# Substitutions in a nanobody against an LpdD-like protein

The target is an LpdD-like chaperone-like domain-containing protein from Bacillales. The site is mostly helical, mixing charged and hydrophobic side chains, with an adjoining stretch of loop and strand.

Target: MIHLEKESGRIRLVLDAYFMGEDIVLLISGGDQPHLGTITAGARLEPIQTVQLQNHKEFYITEEIAVRLRKEFAGNFAICCGTHLDHATKDEIRVLTDMAIQMGKELIEELKQVRL

Starting nanobody: QVQLQESGGGLVQAGGSLRLSCTTSGFTSDDIYLSWFRQAPGEEREFVGAIYAGIDYEYYADSVKGRFTISRDNAKNTFYLQMNSLKTEDTAVYYCAAKDPGGGGFEDPQYYAYWGQGTQVTVSS

In silico complex, binder last:
Amino acid sequence: MIHLEKESGRIRLVLDAYFMGEDIVLLISGGDQPHLGTITAGARLEPIQTVQLQNHKEFYITEEIAVRLRKEFAGNFAICCGTHLDHATKDEIRVLTDMAIQMGKELIEELKQVRL
Amino acid sequence: QVQLQESGGGLVQAGGSLRLSCTTSGFTSDDIYLSWFRQAPGEEREFVGAIYAGIDYEYYADSVKGRFTISRDNAKNTFYLQMNSLKTEDTAVYYCAAKDPGGGGFEDPQYYAYWGQGTQVTVSS
Repeated sequence: MIHLEKESGRIRLVLDAYFMGEDIVLLISGGDQPHLGTITAGARLEPIQTVQLQNHKEFYITEEIAVRLRKEFAGNFAICCGTHLDHATKDEIRVLTDMAIQMGKELIEELKQVRL
Repeated sequence: QVQLQESGGGLVQAGGSLRLSCTTSGFTSDDIYLSWFRQAPGEEREFVGAIYAGIDYEYYADSVKGRFTISRDNAKNTFYLQMNSLKTEDTAVYYCAAKDPGGGGFEDPQYYAYWGQGTQVTVSS
């Protein structure tokens, strides 16, 4: 299991990665009311697929991480994301998005060291 | 009906700049990716960059990062590609496109439902 945490102001995010043999499941959660909103799944060099639950919109996080992961990771993957900030400003949403994407990049670098 | 139309293409010297515009109509919400692709002769369409309109979050291909910038003007229903430090390898037909979220990834042209007709950009040495 790989565990990453980041904080900036009132924004706190956690990324947990669990191995299923050679495949991986990512859980990205945080903010005021974490939940499960969006799932993006894929495999190396295959098209990614995204599911939105109850009109949640974390696809702009999960899809960015997925397009990177499918190029650099050999296994199948699923990326589950649910974040929420009460009364978020546009700037806060952009900071949260940057943090989540940076955590995804850090995960990919850790995967290169741990699995391969 | 959703429509996109590019403008602003032309001939420019290497190291120069050019701004492309894409006028949009028929969208019912900001829940959309607005993107630029390009196609050089004999090659497939290549992702250049995108903006998710809901929060104005920008994505760029590595080959253009730091040189190209996407922006929007909601009052004019237009988004832009500002291309700086142009290189001869940037020569291509540039397309604007739009994709609803979900389904497939935003870097893959096969998942885009709406396309402009293209504008030629030629970068001379």

All structures and outcomes here are computed, and none is measured. Numbering is sequential along each chain rather than following an antibody scheme. Every substitution is in the nanobody, whose binding loops are CDR1, CDR2 and CDR3.

## Step 1: D100N

D100 in CDR3 has no lasting target contact. Imagine the starting design with only D100N changed: how would its affinity compare?

Prediction: Roughly unchanged, so the starting design stays. N100 also makes no stable contact, suggesting that this charge matters little.

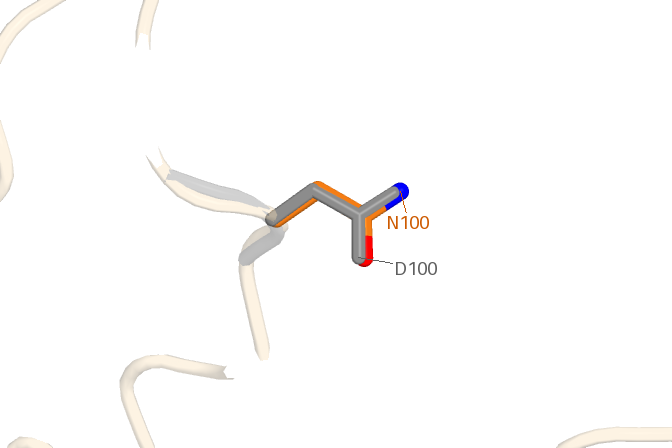
D100N has no target residue near enough to draw; close-ups show old side chains in gray, new ones in orange and target residues in blue. In every panel, a dashed line is a polar contact in that particular model; the description keeps to bonds found in a majority of the models.

## Step 2: G102P and F106Y

In CDR3, G102 grazes target T50, Q52 and E63, while F106 rests on target E63 and E64. If the design acquires G102P and F106Y, which way does binding move?

Prediction: Upward, and both are carried forward. P102 nestles against target T50, Q52 and F59, and Y106 hydrogen-bonds to target E64. Target E63 trades a hydrogen bond with binder Y33 for one with the binder's G103 backbone. Proline may fill space and stiffen the loop, but this step cannot separate the substitutions.

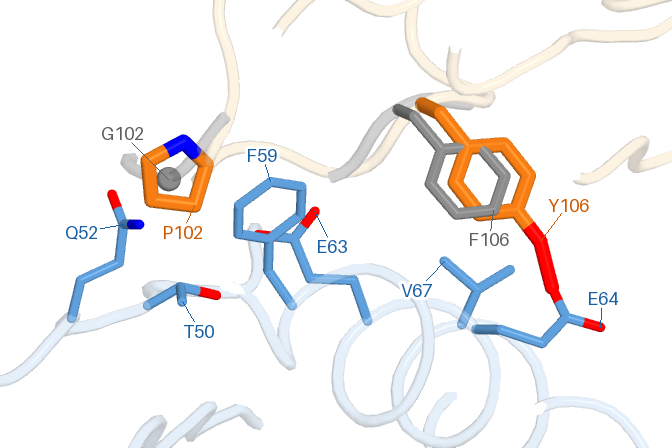
G102P and F106Y beside target T50, Q52, F59, E63 and E64.

## Step 3: D31I

D31 in CDR1 forms a salt bridge with target K57. Gain, loss or no change from D31I?

Prediction: A large loss. I31 still touches target K57 but cannot pair with its charge, which probably explains the cost. Binder D56 also loses its packing against target K90.

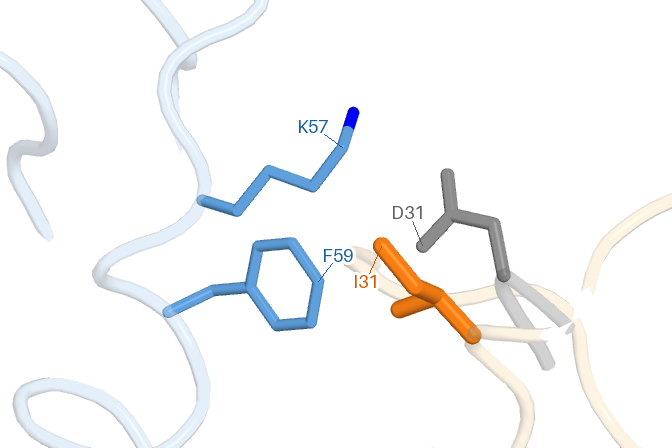
D31I with target K57 and F59.

## Step 4: Y57Q and G104I

Y57 in CDR2 lies across target T97, D98 and I101, hydrogen-bonding to D98. G104 in CDR3 bonds backbone to backbone with target I48. How would a version with Y57Q and G104I compare with the best design so far?

Prediction: Far lower affinity. The variant cannot be placed reliably, so its contacts are unknown. Losing the ring or crowding the glycine position could each be responsible.

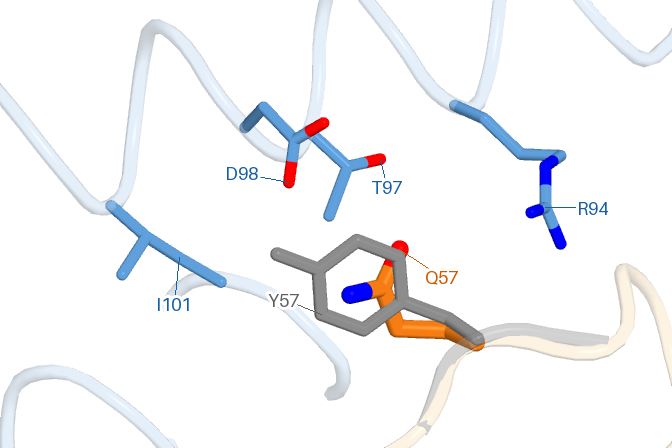
Y57Q, overlaid on the earlier design's pose, with target R94, T97, D98 and I101.

## Step 5: Y106W

Y106 rests against target E64 and hydrogen-bonds to it. Supposing Y106W is introduced, where does binding go?

Prediction: Probably nowhere, and tyrosine stays. W106 keeps the packing without the hydrogen bond, suggesting that an aromatic surface is enough here.

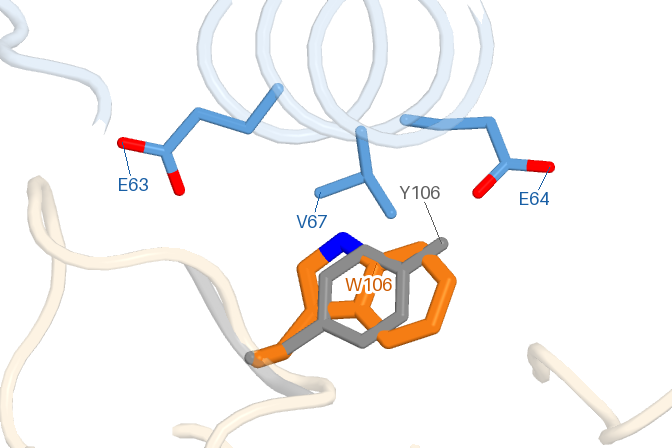
Y106W near target E63, E64 and V67.

## Step 6: P102Y

P102 sits against target T50, Q52 and F59. Does P102Y bring a gain, a loss or no change?

Prediction: A large loss. No trustworthy arrangement of the complex emerges. Tyrosine may be too bulky here, and it gives up proline's backbone constraint.

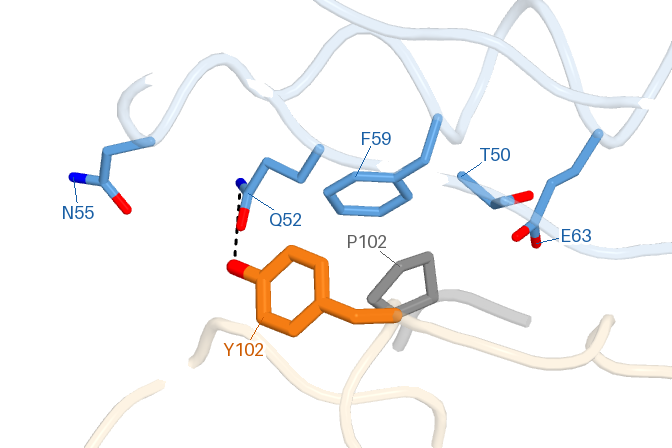
P102Y among target T50, Q52, N55, F59 and E63.

## Step 7: Y33V and Y52L

Y33 in CDR1 and Y52 in CDR2 both press on target F59, and Y52 also meets target Y60. Picture the binder with Y33V and Y52L: how would affinity compare?

Prediction: Much lower. The binder shifts, with L52 against target Y60 and V33 just brushing it. Binder D31 and G54 find new contacts, but Y57 and Y59 lose some. The aromatic pair seems to hold the binder in position around target F59, though each ring's share is unclear.

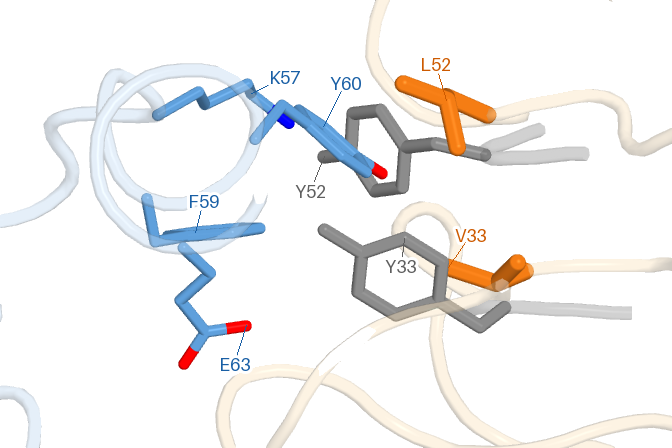
Y33V and Y52L with target K57, F59, Y60 and E63.

## Step 8: E107D

E107 in CDR3 touches target V67 and forms a salt bridge with target K71. If the best design so far acquires E107D, which way does binding move?

Prediction: Upward, and E107D is kept. D107 retains both contacts and adds a salt bridge to target R70, so the shorter acid apparently sits better between the positive charges. Binder Y106 gains packing against target V67 and loses its hydrogen bond to target E64.

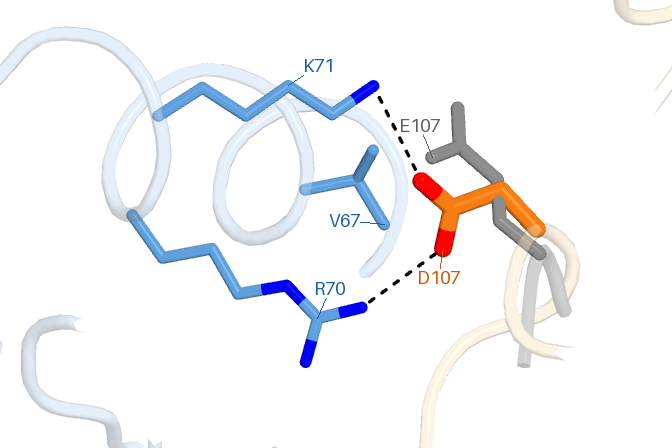
E107D beside target V67, R70 and K71.

## Step 9: Y59R

Binder Y59 in CDR2 hydrogen-bonds to the backbone of target Y60 and leans on target E64. Gain, loss or no change from Y59R?

Prediction: A large loss, despite new salt bridges from R59 to target E64 and from binder E58 to target R94. Charge pairs, which compete with water, apparently cannot replace tyrosine's fit and backbone bond.

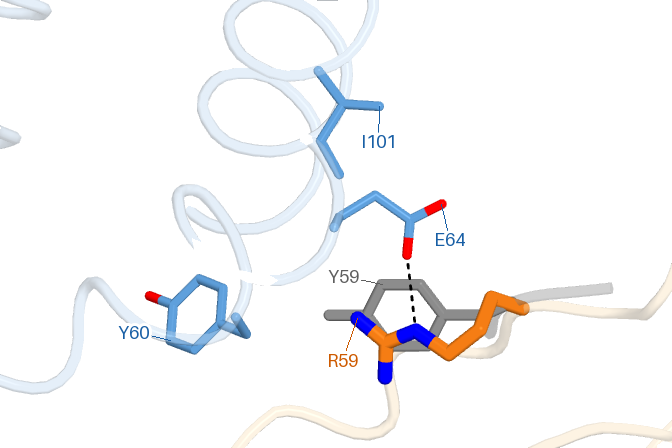
Y59R with target Y60, E64 and I101.

## Step 10: P102G

P102 still covers target T50, Q52 and F59. Imagine restoring glycine through P102G alone: how would affinity compare?

Prediction: Far lower. G102 only skims target T50 and Q52. Binder G103 and G104 lose their backbone bonds to target E63 and I48, and D107 loses its bridge to target K71. This isolates proline's value, which probably combines packing with shaping the loop.

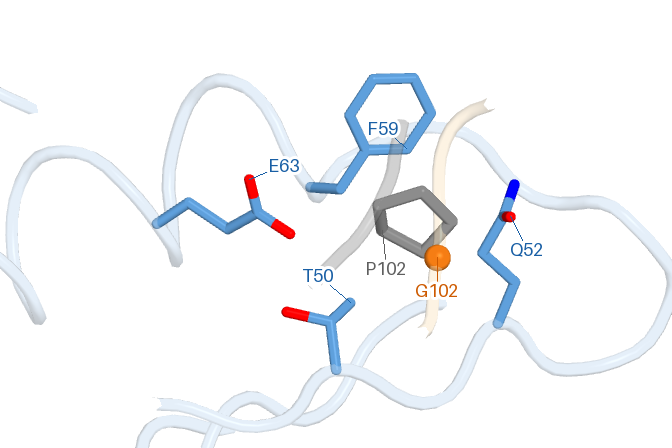
P102G near target T50, Q52, F59 and E63.

## Step 11: G103A

The backbone of G103 in CDR3 hydrogen-bonds to target E63. With G103A, which direction would binding take?

Prediction: Downward. A103 hardly reaches target E63, and binder G104 loses its bond to target I48. Even a methyl group may disturb a turn suited to glycine.

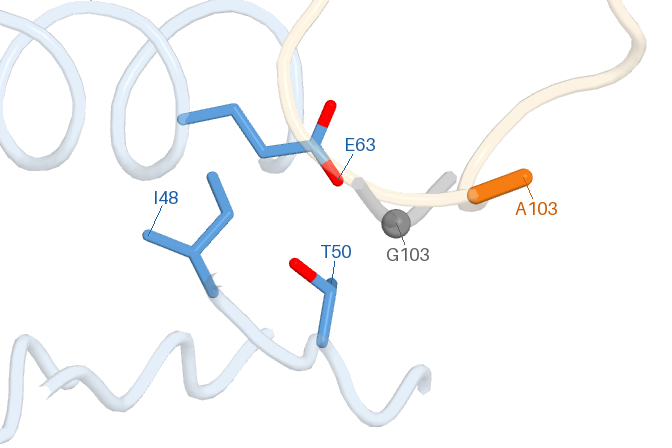
G103A with target I48, T50 and E63.

## Step 12: Y52M

Binder Y52 contacts both target F59 and Y60. Is Y52M a gain, a loss or neither?

Prediction: A loss. M52 keeps only target F59, and new contacts at binder D31, Y57 and E58 do not compensate. A broad ring probably spans both target aromatics better than a flexible chain.

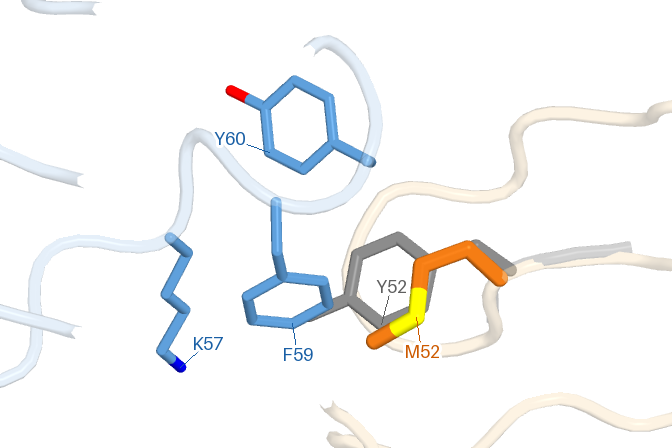
Y52M beside target K57, F59 and Y60.

## Step 13: P102N and Y111L

In CDR3, P102 meets target T50, Q52 and F59, while Y111 rests on target P47. How would a version carrying P102N and Y111L compare?

Prediction: Much lower affinity. N102 merely grazes target Q52, L111 has no lasting contact, and the backbone bonds to target E63 and I48 disappear. This resembles the earlier removal of proline, although Y111L may contribute.

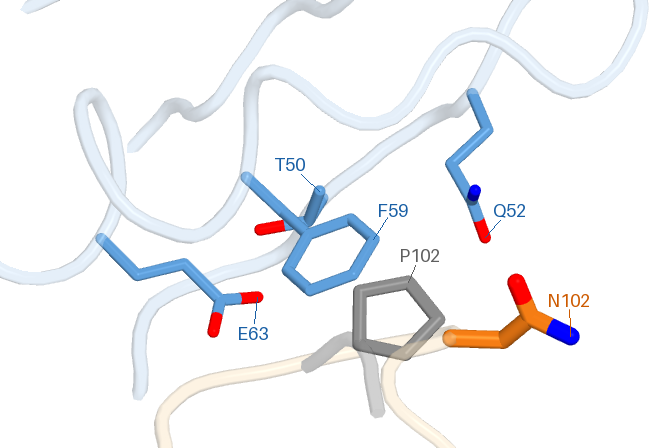
P102N with target T50, Q52, F59 and E63.

## Step 14: Y111R

Y111 lies against target P47. If the best design so far takes on Y111R, where does binding move?

Prediction: Downward. R111 still meets target P47, so the contacts alone do not explain the drop. An aromatic face may suit proline's ring better than a charged chain does.

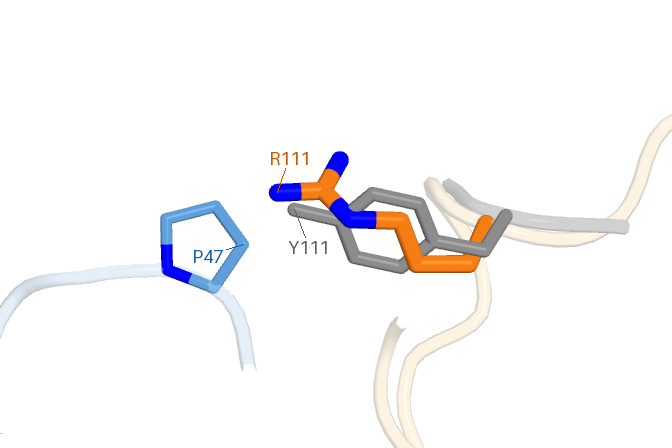
Y111R beside target P47.

## Step 15: Y106F

Y106 now touches target E64 and V67 without a hydrogen bond. Gain, loss or no change from Y106F?

Prediction: Gain, and the original phenylalanine is carried forward. F106 keeps both contacts, while target R94 gains packing from binder Y57 and a salt bridge from binder E58. Shedding an unpaired hydroxyl may help, though the link to those CDR2 changes is unclear.

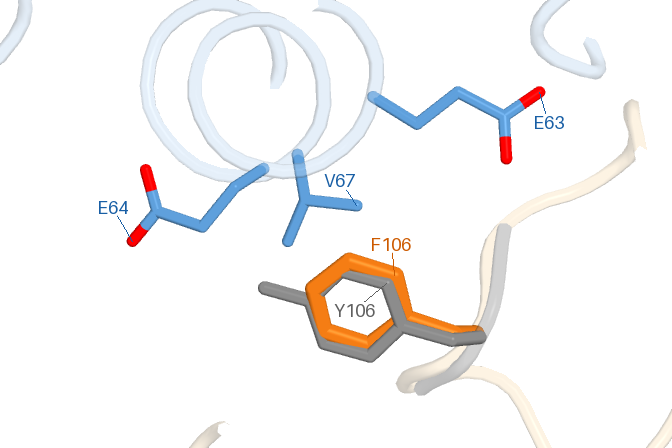
Y106F near target E63, E64 and V67.

## Step 16: Y57H and Y111L

Y57 spans target R94, T97, D98 and I101, with a hydrogen bond to D98, and Y111 meets target P47. Imagine adding Y57H and Y111L: how would affinity compare?

Prediction: Lower. H57 hydrogen-bonds to target E64 but packs only against target T97, and L111 loses steady contact. Binder D56, E58 and Y59 lose polar contacts too. Reduced packing at either substituted position could be the cause.

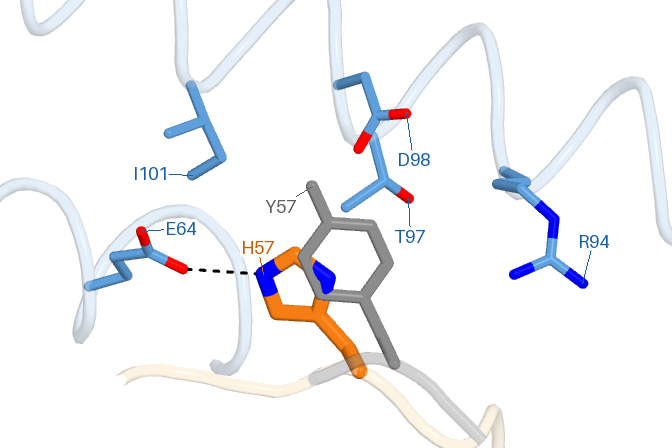
Y57H with target E64, R94, T97, D98 and I101.

## Step 17: E58H

E58 in CDR2 forms a salt bridge with target R94. Should the design acquire E58H, which way does binding go?

Prediction: Downward. H58 finds no stable partner, and the backbone hydrogen bond to target R94 passes from binder D56 to I55. The missing charge pair is the likely cost.

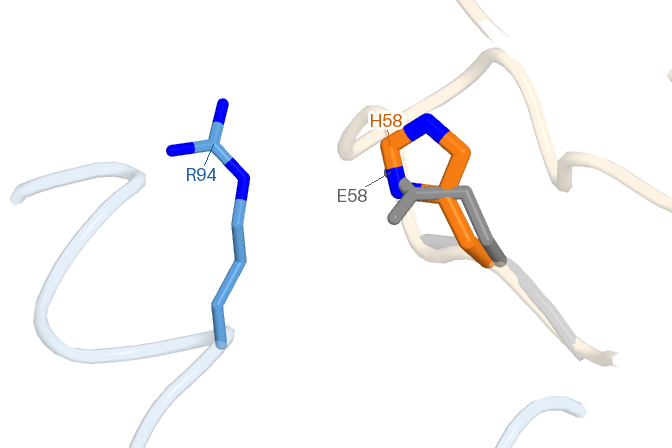
E58H beside target R94.

## What does this target want from a binder?

The best design overall comes from step 15. It differs from the start by G102P and E107D and is predicted to bind far better.

Final nanobody: QVQLQESGGGLVQAGGSLRLSCTTSGFTSDDIYLSWFRQAPGEEREFVGAIYAGIDYEYYADSVKGRFTISRDNAKNTFYLQMNSLKTEDTAVYYCAAKDPPGGGFDDPQYYAYWGQGTQVTVSS

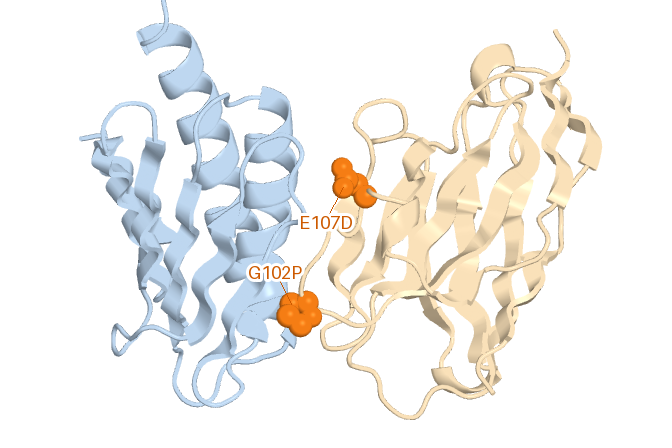
The final complex, with the target pale blue, the binder pale orange and side chains that differ from the start as orange spheres.

In CDR3, the predictions favor proline at 102 against target T50, Q52 and F59, followed by glycines whose backbones bond to the target. Position 106 accepts aromatic rings, with phenylalanine preferred to tyrosine alongside D107.

They also favor keeping binder tyrosines 33 and 52 around target F59, 59 by target Y60, 57 along the helix bearing target D98, and 111 on target P47. The evidence for 33 and 57, as for G104, comes only from paired substitutions.

Acids are favored opposite the target's positive charges: binder D31 at target K57, E58 at target R94, and the short D107 at target R70 and K71. The predictions argue against removing those acids, replacing the proline, enlarging the glycines after it, or exchanging interface rings for aliphatic or charged chains, even when a new salt bridge results.